Researcher: The signature residue of an SH2 domain is the arginine in the pocket that normally receives phosphotyrosine. Our target is an SH2 domain-containing protein from ray-finned fish (Actinopteri), and the binder is a helical minibinder of 73 residues.

The target sequence is MAAALPVCYHGAMSRTECEDLLGKKNKDGAYLIRDSETIQGAMCLCVYKKRVVYTYRLLQTHNGQYTLTAGGVEETFFKNLEDLIRHYKRKNQGLAMHLRHSVKRKTVLPD

The starting binder is SYKEIIKKYKKYILKIYEENIEELKKMSEEERNKFVEKHFKEFAKKNGLPEDYEDLHILGQGLLPALLKKLEQ

The predicted pose of the binder on its target:
């Protein structure tokens, strides 16, 4: 059973769509998670700061843990995405901007 | 291979950053991001990759702040 993904997960949202959405929010610390366009099974954590969207590769390790890679972030491993998000809501953990405002997926309920 | 193209891009983009470092120091975050976008798209085109090959953007976006921080210390 796959664990439920966080409410800020938008699935197959493109990079361009993500940048448009975060740009319209125009709030430093607005963030979301989307699928990677290039690496099957990988995701991207995207956070907005001063008209720039900073993107971090979010990978699941062979142990089933989650980590951010690429983008100049020191690797830290988490058991689930909720713990990862909680960690990066704290200031000074290595992101260009800490996570402040979850941008939730619009309601299209899966069955 | 993916590893080979990423290694090639890293060398490519770091050389460009070094050649343009004084201009990059004067840029805003938004201007730097546009600079990164321009160059990763040019590299992707030259190497037969999609112009929106995001892994290049992700890497270039991370390398530039690290380089600038190193030079300011």
């Amino acid at each position: 059973m796959a664990a439920a993904l966080p409410v800020c997960y938008h699935g197959a949202m493109s990079r361009t769509e993500c940048e448009d959405l975060l740009g319209k929010k125009n709030k430093d610390g607005a963030y979301l998670i989307r699928d990677s366009e290039t690496i099957q099974g990988a995701m991207c954590l995207c956070v907005y700061k001063k008209r720039v969207v900073y993107t971090y590769r979010l990978l699941q390790t062979h142990n089933g843990q989650y980590t951010l890679t690429a983008g100049g972030v020191e690797e830290t491993f988490f058991k689930n995405l909720e713990d990862l998000i909680r960690h990066y809501k704290r200031k000074n953990q290595g992101l260009a901007m800490h996570l402040r405002h979850s941008v939730k997926r619009k309601t299209v309920l899966p069955d | 291979s993916y590893k080979e193209i990423i290694k090639k891009y890293k060398k490519y983009i770091l050389k460009i950053y070094e050649e343009n470092i004084e201009e990059l120091k004067k840029m805003s975050e938004e201007e730097r991001n546009k600079f990164v976008e321009k160059h990763f798209k040019e590299f992707a085109k030259k190497n037969g990759l999609p112009e929106d090959y995001e892994d290049l953007h992700i890497l270039g976006q991370g390398l530039l702040p690290a380089l600038l921080k190193k030079l300011e210390q």

Modeller: Every structure here is predicted, and every outcome is calculated from those structures, with nothing measured. Each round alters the binder and is compared with the reference, the best design so far.

Researcher: What happens with leucine in place of Glu29 and arginine in place of Glu54?

Modeller: Glu29, in helix 2, forms a salt bridge with the target's Lys49 and a hydrogen bond with its Tyr54. Glu54, in helix 3, pairs with the target's Arg34 and Arg57. The modelled interface deteriorates, and no reliable pose emerges. Removing an acid from one basic patch and bringing positive charge to another could both contribute.

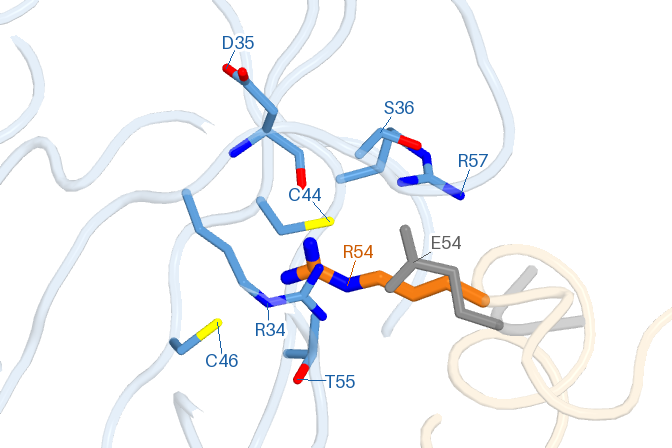
Arginine in place of Glu54, overlaid on the earlier pose near the target's Arg34 and Arg57, with the old side chain gray, the new one orange and target residues blue. Dashes in these pictures mark polar contacts in a single prediction; the text counts only contacts that most of the models share.

Researcher: And glycine in place of the binder's Glu37?

Modeller: That helix 2 glutamate forms a salt bridge with the target's Arg15. Predicted affinity is essentially unchanged, and the reference stays. Glycine makes no lasting contact, while the binder's Pro65 settles against the target's Tyr54 and Ala96. The bridge appears dispensable, or the new packing offsets its loss.

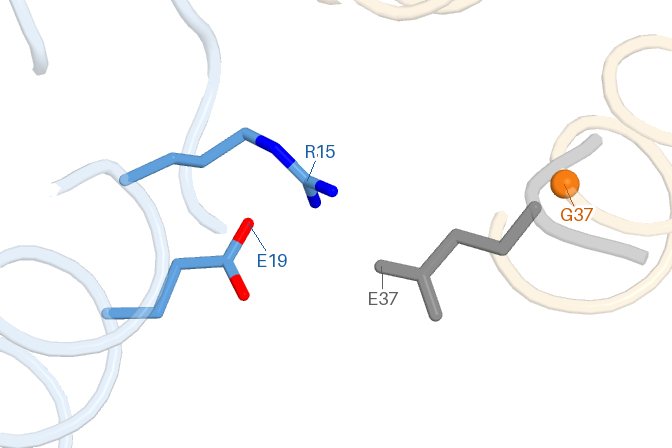
Glycine in place of the binder's Glu37, with the target's Arg15 and Glu19.

Researcher: What about isoleucine in place of Gly62?

Modeller: Gly62, in helix 3, only grazes the target's loop residues Gly71 and Gly72. The variant is predicted to bind better and becomes the reference. Isoleucine rests on the target's Tyr54, Tyr56, Ala70 and Gly71, and Pro65 gains packing on its Tyr54 and Ala96. Covering this hydrophobic surface probably outweighs the loss of the binder's Glu37 bridge and some of its Gln61 contacts.

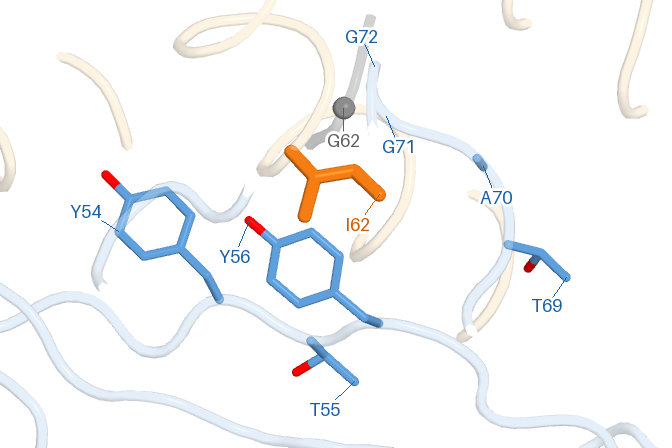
Isoleucine in place of Gly62, with the target's Tyr54, Tyr56, Ala70 and Gly71.

Researcher: How does serine in place of Glu54 fare?

Modeller: In this reference, Glu54 bridges to the target's Arg34, lies against its Arg15 and hydrogen-bonds to the backbone of its Glu37. Predicted affinity falls sharply, with no dependable pose. Serine is short and neutral, so it presumably cannot replace a carboxylate that reaches into the pocket much as a phosphate would.

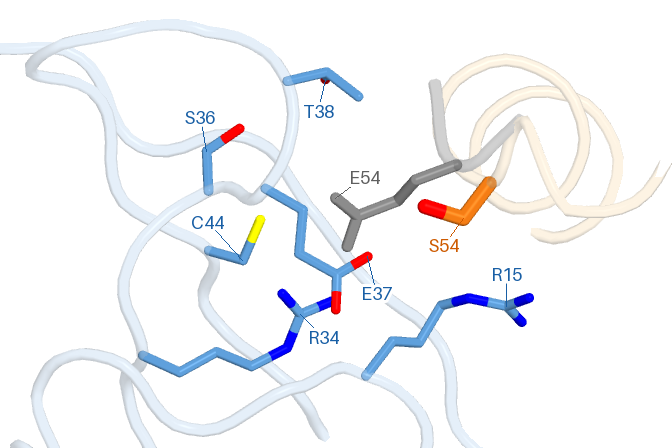
Serine in place of Glu54, overlaid on the earlier pose near the target's Arg15, Arg34 and Glu37.

Researcher: Suppose we have phenylalanine in place of Tyr9 and glycine in place of Ile62?

Modeller: Tyr9, in helix 1, has no regular contact with the target, while Ile62 covers the patch around the target's Tyr54 and Tyr56. The predicted effect is negative. Phenylalanine also stays clear of the target, and glycine merely brushes its Gly71. The binder's Gln61 gains backbone hydrogen bonds, but Pro65 leaves the target's Tyr54. Lost hydrophobic packing is the likely cause, though Phe9 may contribute.

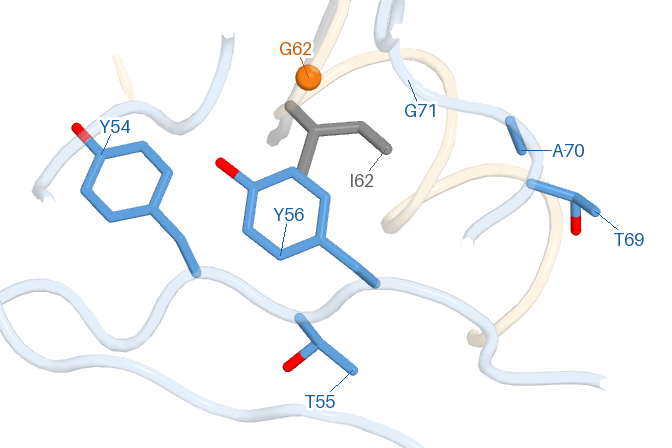
Glycine in place of Ile62, with the target's Tyr54, Tyr56, Ala70 and Gly71.

Researcher: What comes of arginine in place of Glu29 with histidine in place of Asp55?

Modeller: Glu29 lies along the target's Lys49 and Lys50, keeping its salt bridge and its bond to the target's Tyr54. Asp55, in helix 3, bridges to the target's Arg57, hydrogen-bonds to its Thr38 and touches its Ile39. The pair is expected to reduce affinity greatly, and the pose becomes uncertain. Each mutation removes an acid facing a basic residue, so either could be responsible.

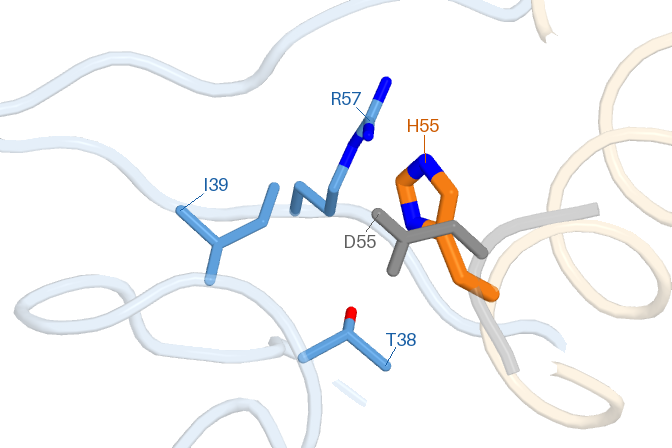
Histidine in place of Asp55, overlaid on the earlier pose near the target's Thr38, Ile39 and Arg57.

Researcher: And tyrosine in place of Glu29, by itself?

Modeller: This replaces the partner of the target's Lys49 and Tyr54. The design is predicted to bind far worse and has no trustworthy pose. Tyrosine can hydrogen-bond, but it is bulky and uncharged, which suggests that this lysine-rich spot needs the carboxylate.

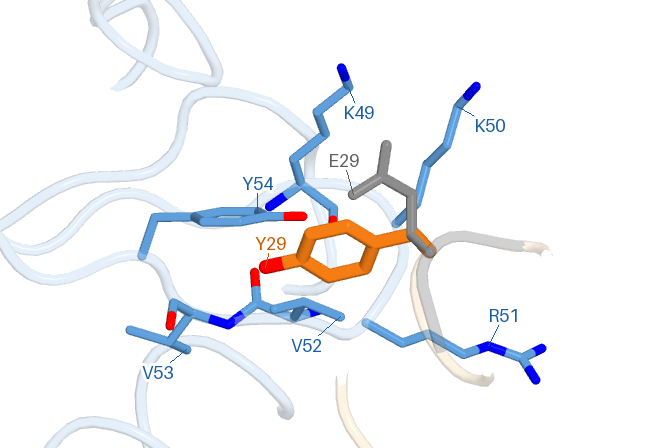
Tyrosine in place of Glu29, overlaid on the earlier pose near the target's Lys49, Lys50 and Tyr54.

Researcher: What about glutamate in place of Asp55 and arginine in place of Leu63?

Modeller: Asp55 sits among the target's Thr38, Ile39 and Arg57, and Leu63, in helix 3, rests on the target's Gly71. The modelled interface deteriorates severely, leaving no clear pose. Glutamate keeps the charge but may be too long, and arginine may suit the loop less well than a greasy leucine. The two effects cannot be separated.

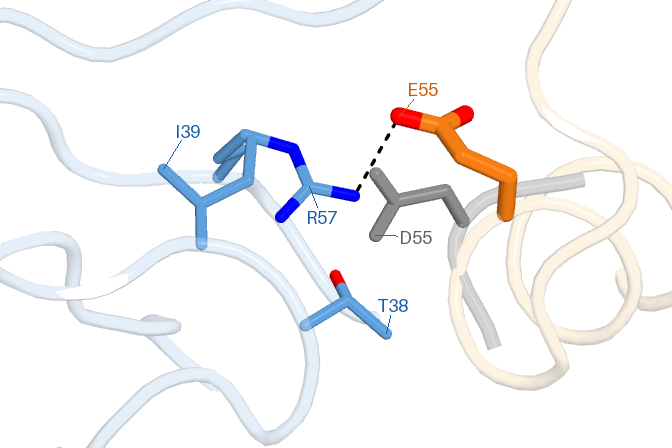
Glutamate in place of Asp55, with the target's Thr38, Ile39 and Arg57.

Researcher: How about phenylalanine in place of Tyr2 and glutamine in place of Glu54?

Modeller: Tyr2, in helix 1, only skims the target's Ile39 and Arg57, while Glu54 holds the salt bridge to its Arg34. The predicted effect is strongly negative, and the binder finds no settled pose. Glutamine has nearly the shape of glutamate, which points to the missing charge, although losing the hydroxyl of Tyr2 could matter too.

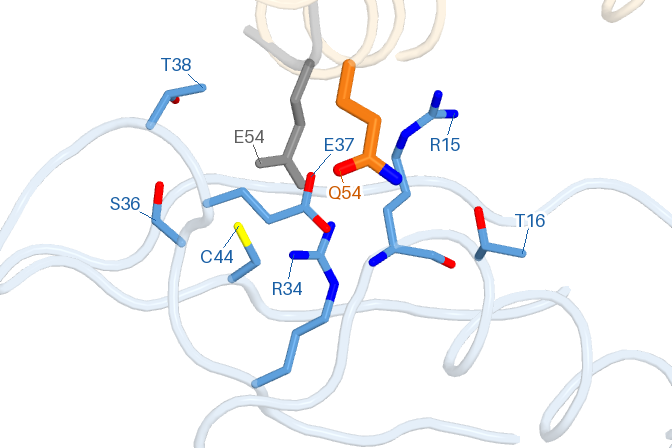
Glutamine in place of Glu54, overlaid on the earlier pose near the target's Arg15, Arg34 and Ser36.

Researcher: What does tyrosine in place of Glu54 do?

Modeller: It replaces the acid that sits between the target's Arg15, Arg34 and Glu37. Predicted affinity drops steeply, without a credible pose. An unphosphorylated tyrosine offers Arg34 no negative charge. Every substitution tried here removes that charge, making it the simplest common explanation.

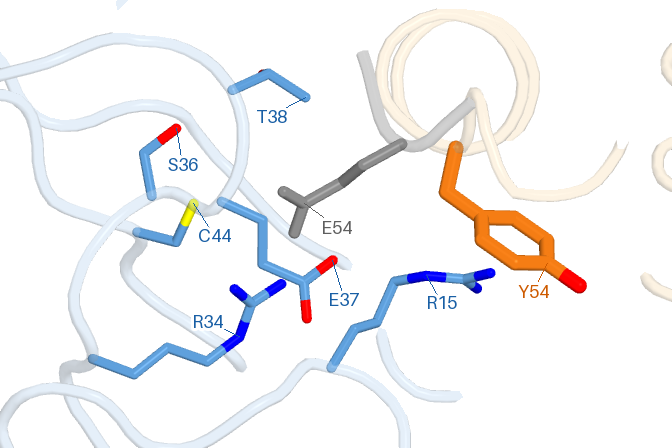
Tyrosine in place of Glu54, overlaid on the earlier pose near the target's Arg15, Arg34 and Glu37.

Researcher: And aspartate in place of Glu30 with arginine in place of Ala66?

Modeller: Glu30, in helix 2, lies against the target's Arg51 and forms a salt bridge with it. Ala66, in helix 3, is just within reach of the target's Gly71. This variant is predicted to bind much worse, and its placement is unresolved. Aspartate may fall short of Arg51, or the new arginine may crowd the loop, but neither is tested alone.

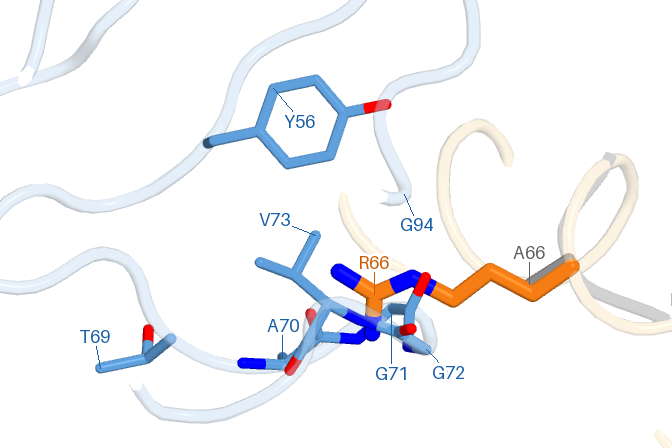
Arginine in place of Ala66, overlaid on the earlier pose near the target's Tyr56, Ala70 and Gly71.

Researcher: What happens with leucine in place of Tyr2?

Modeller: Tyr2 has only glancing contact with the target's Ile39 and Arg57. The mutation is expected to reduce affinity substantially, and no convincing pose remains. Such faint contacts do not explain the result. The ring may help hold the binder's own helices together, but that is conjecture.

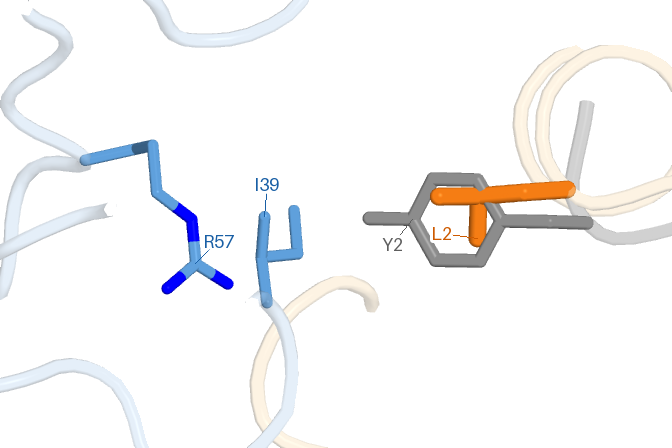
Leucine in place of Tyr2, with the target's Ile39 and Arg57.

Researcher: And lysine in place of Ile62?

Modeller: Ile62 lies on the target's Tyr54, Tyr56, Ala70 and Gly71. Predicted affinity falls, and the pose is no longer dependable. A charged side chain is probably costly to bury against this largely nonpolar patch.

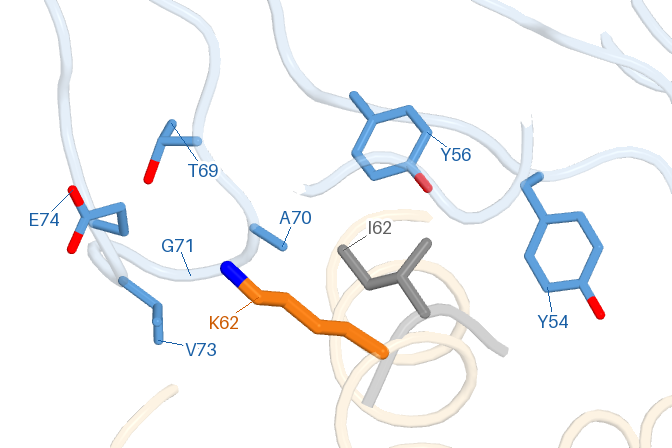
Lysine in place of Ile62, with the target's Tyr54, Tyr56, Ala70 and Gly71.

Researcher: What about tyrosine in place of His57?

Modeller: His57, in helix 3, hydrogen-bonds to the target's Arg15. The modelled interface improves, and this design, with Ile62 and Tyr57, becomes the reference. Tyrosine lies against Arg15, and the binder's Gln61 regains its hydrogen bond to the backbone of the target's Val53. A broad aromatic ring plausibly suits arginine's flat, positive end better than histidine does.

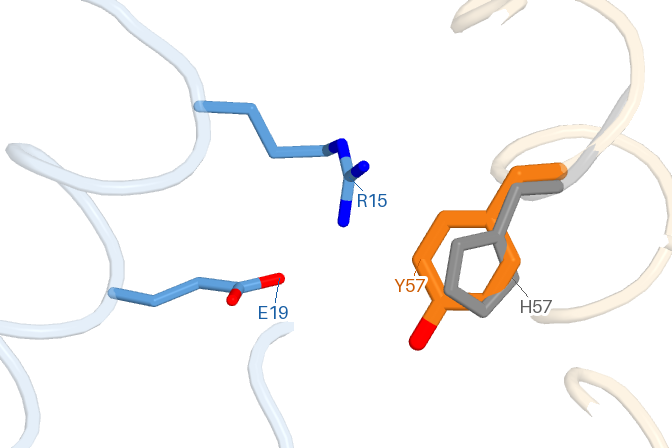
Tyrosine in place of His57, with the target's Arg15 and Glu19.

Researcher: How does leucine in place of Pro65 fare?

Modeller: Pro65, in helix 3, sits against the target's Tyr54 and Ala96. The predicted effect is negative, so the reference keeps proline. Leucine reaches Tyr54 but not Ala96, and the binder's Ile62 and Leu63 lose their contacts with the target's Ala70 and Gly71, respectively. New polar contacts to the target's Arg15 and Ser36 apparently do not compensate. Leu65 and Ile62, a helical turn apart, may compete for room.

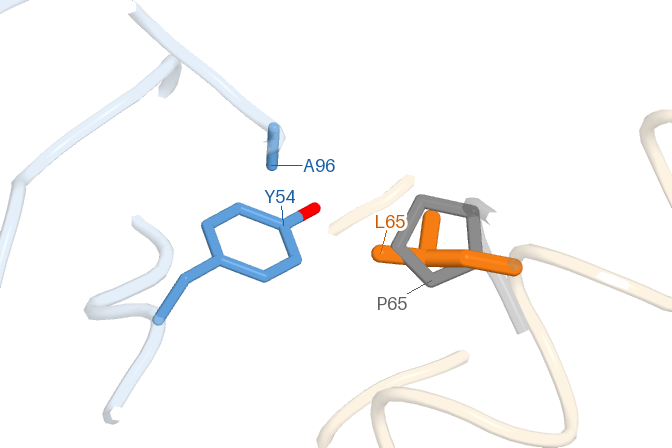
Leucine in place of Pro65, with the target's Tyr54 and Ala96.

Researcher: And glycine in place of Ile62 together with leucine in place of Pro65?

Modeller: In this reference, Ile62 touches the target's Tyr56 and Ala70, and Pro65 its Tyr54 and Ala96. The combination is expected to enhance affinity and becomes the reference. Leucine now reaches both Tyr54 and Ala96, while glycine sits lightly by the target's Gly71 and Gly72. The binder's Glu37 bridges to the target's Arg15 again, although Leu63 leaves the target's Gly71. Only position 62 differs from the previous round, so glycine seems to give leucine the space it needs.

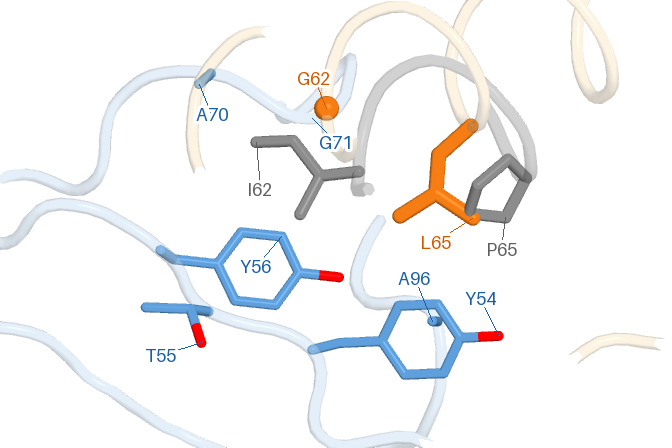
Glycine in place of Ile62 and leucine in place of Pro65, with the target's Tyr54, Tyr56, Ala70 and Ala96.

Researcher: Which design is best overall?

Modeller: That one, which has a confidently modelled interface and is predicted to bind far better than the start. It carries tyrosine in place of His57 and leucine in place of Pro65, with position 62 back at its original glycine.

Its sequence is SYKEIIKKYKKYILKIYEENIEELKKMSEEERNKFVEKHFKEFAKKNGLPEDYEDLYILGQGLLLALLKKLEQ

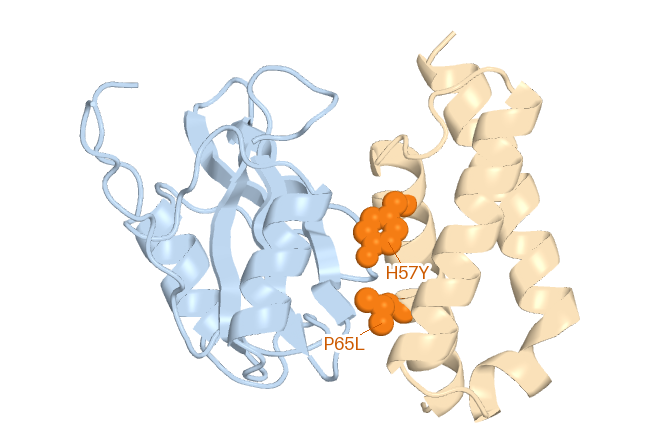
The final complex, with the target pale blue, the binder pale orange and the side chains that differ from the start as orange spheres.

Researcher: So what does this target want from a binder?

Modeller: The predictions favor acids facing its basic residues, most clearly Glu54 at the target's Arg34 and Glu29 at its Lys49 and Tyr54. Asp55 and Glu30, facing its Arg57 and Arg51, look worth keeping, though they change only in paired mutations. The binder's Glu37 seems optional.

Along helix 3, they favor tyrosine at 57 against the target's Arg15, with Gln61 bonding to the backbone of its Val53 and Thr55. The patch around the target's Tyr54 suits one large hydrophobic side chain, either Ile62 alongside Pro65 or, better, Leu65 alongside Gly62. They argue against combining Ile62 with Leu65, putting lysine at 62, removing the charge at 29 or 54, and trading Tyr2 for leucine, however marginal its contacts look.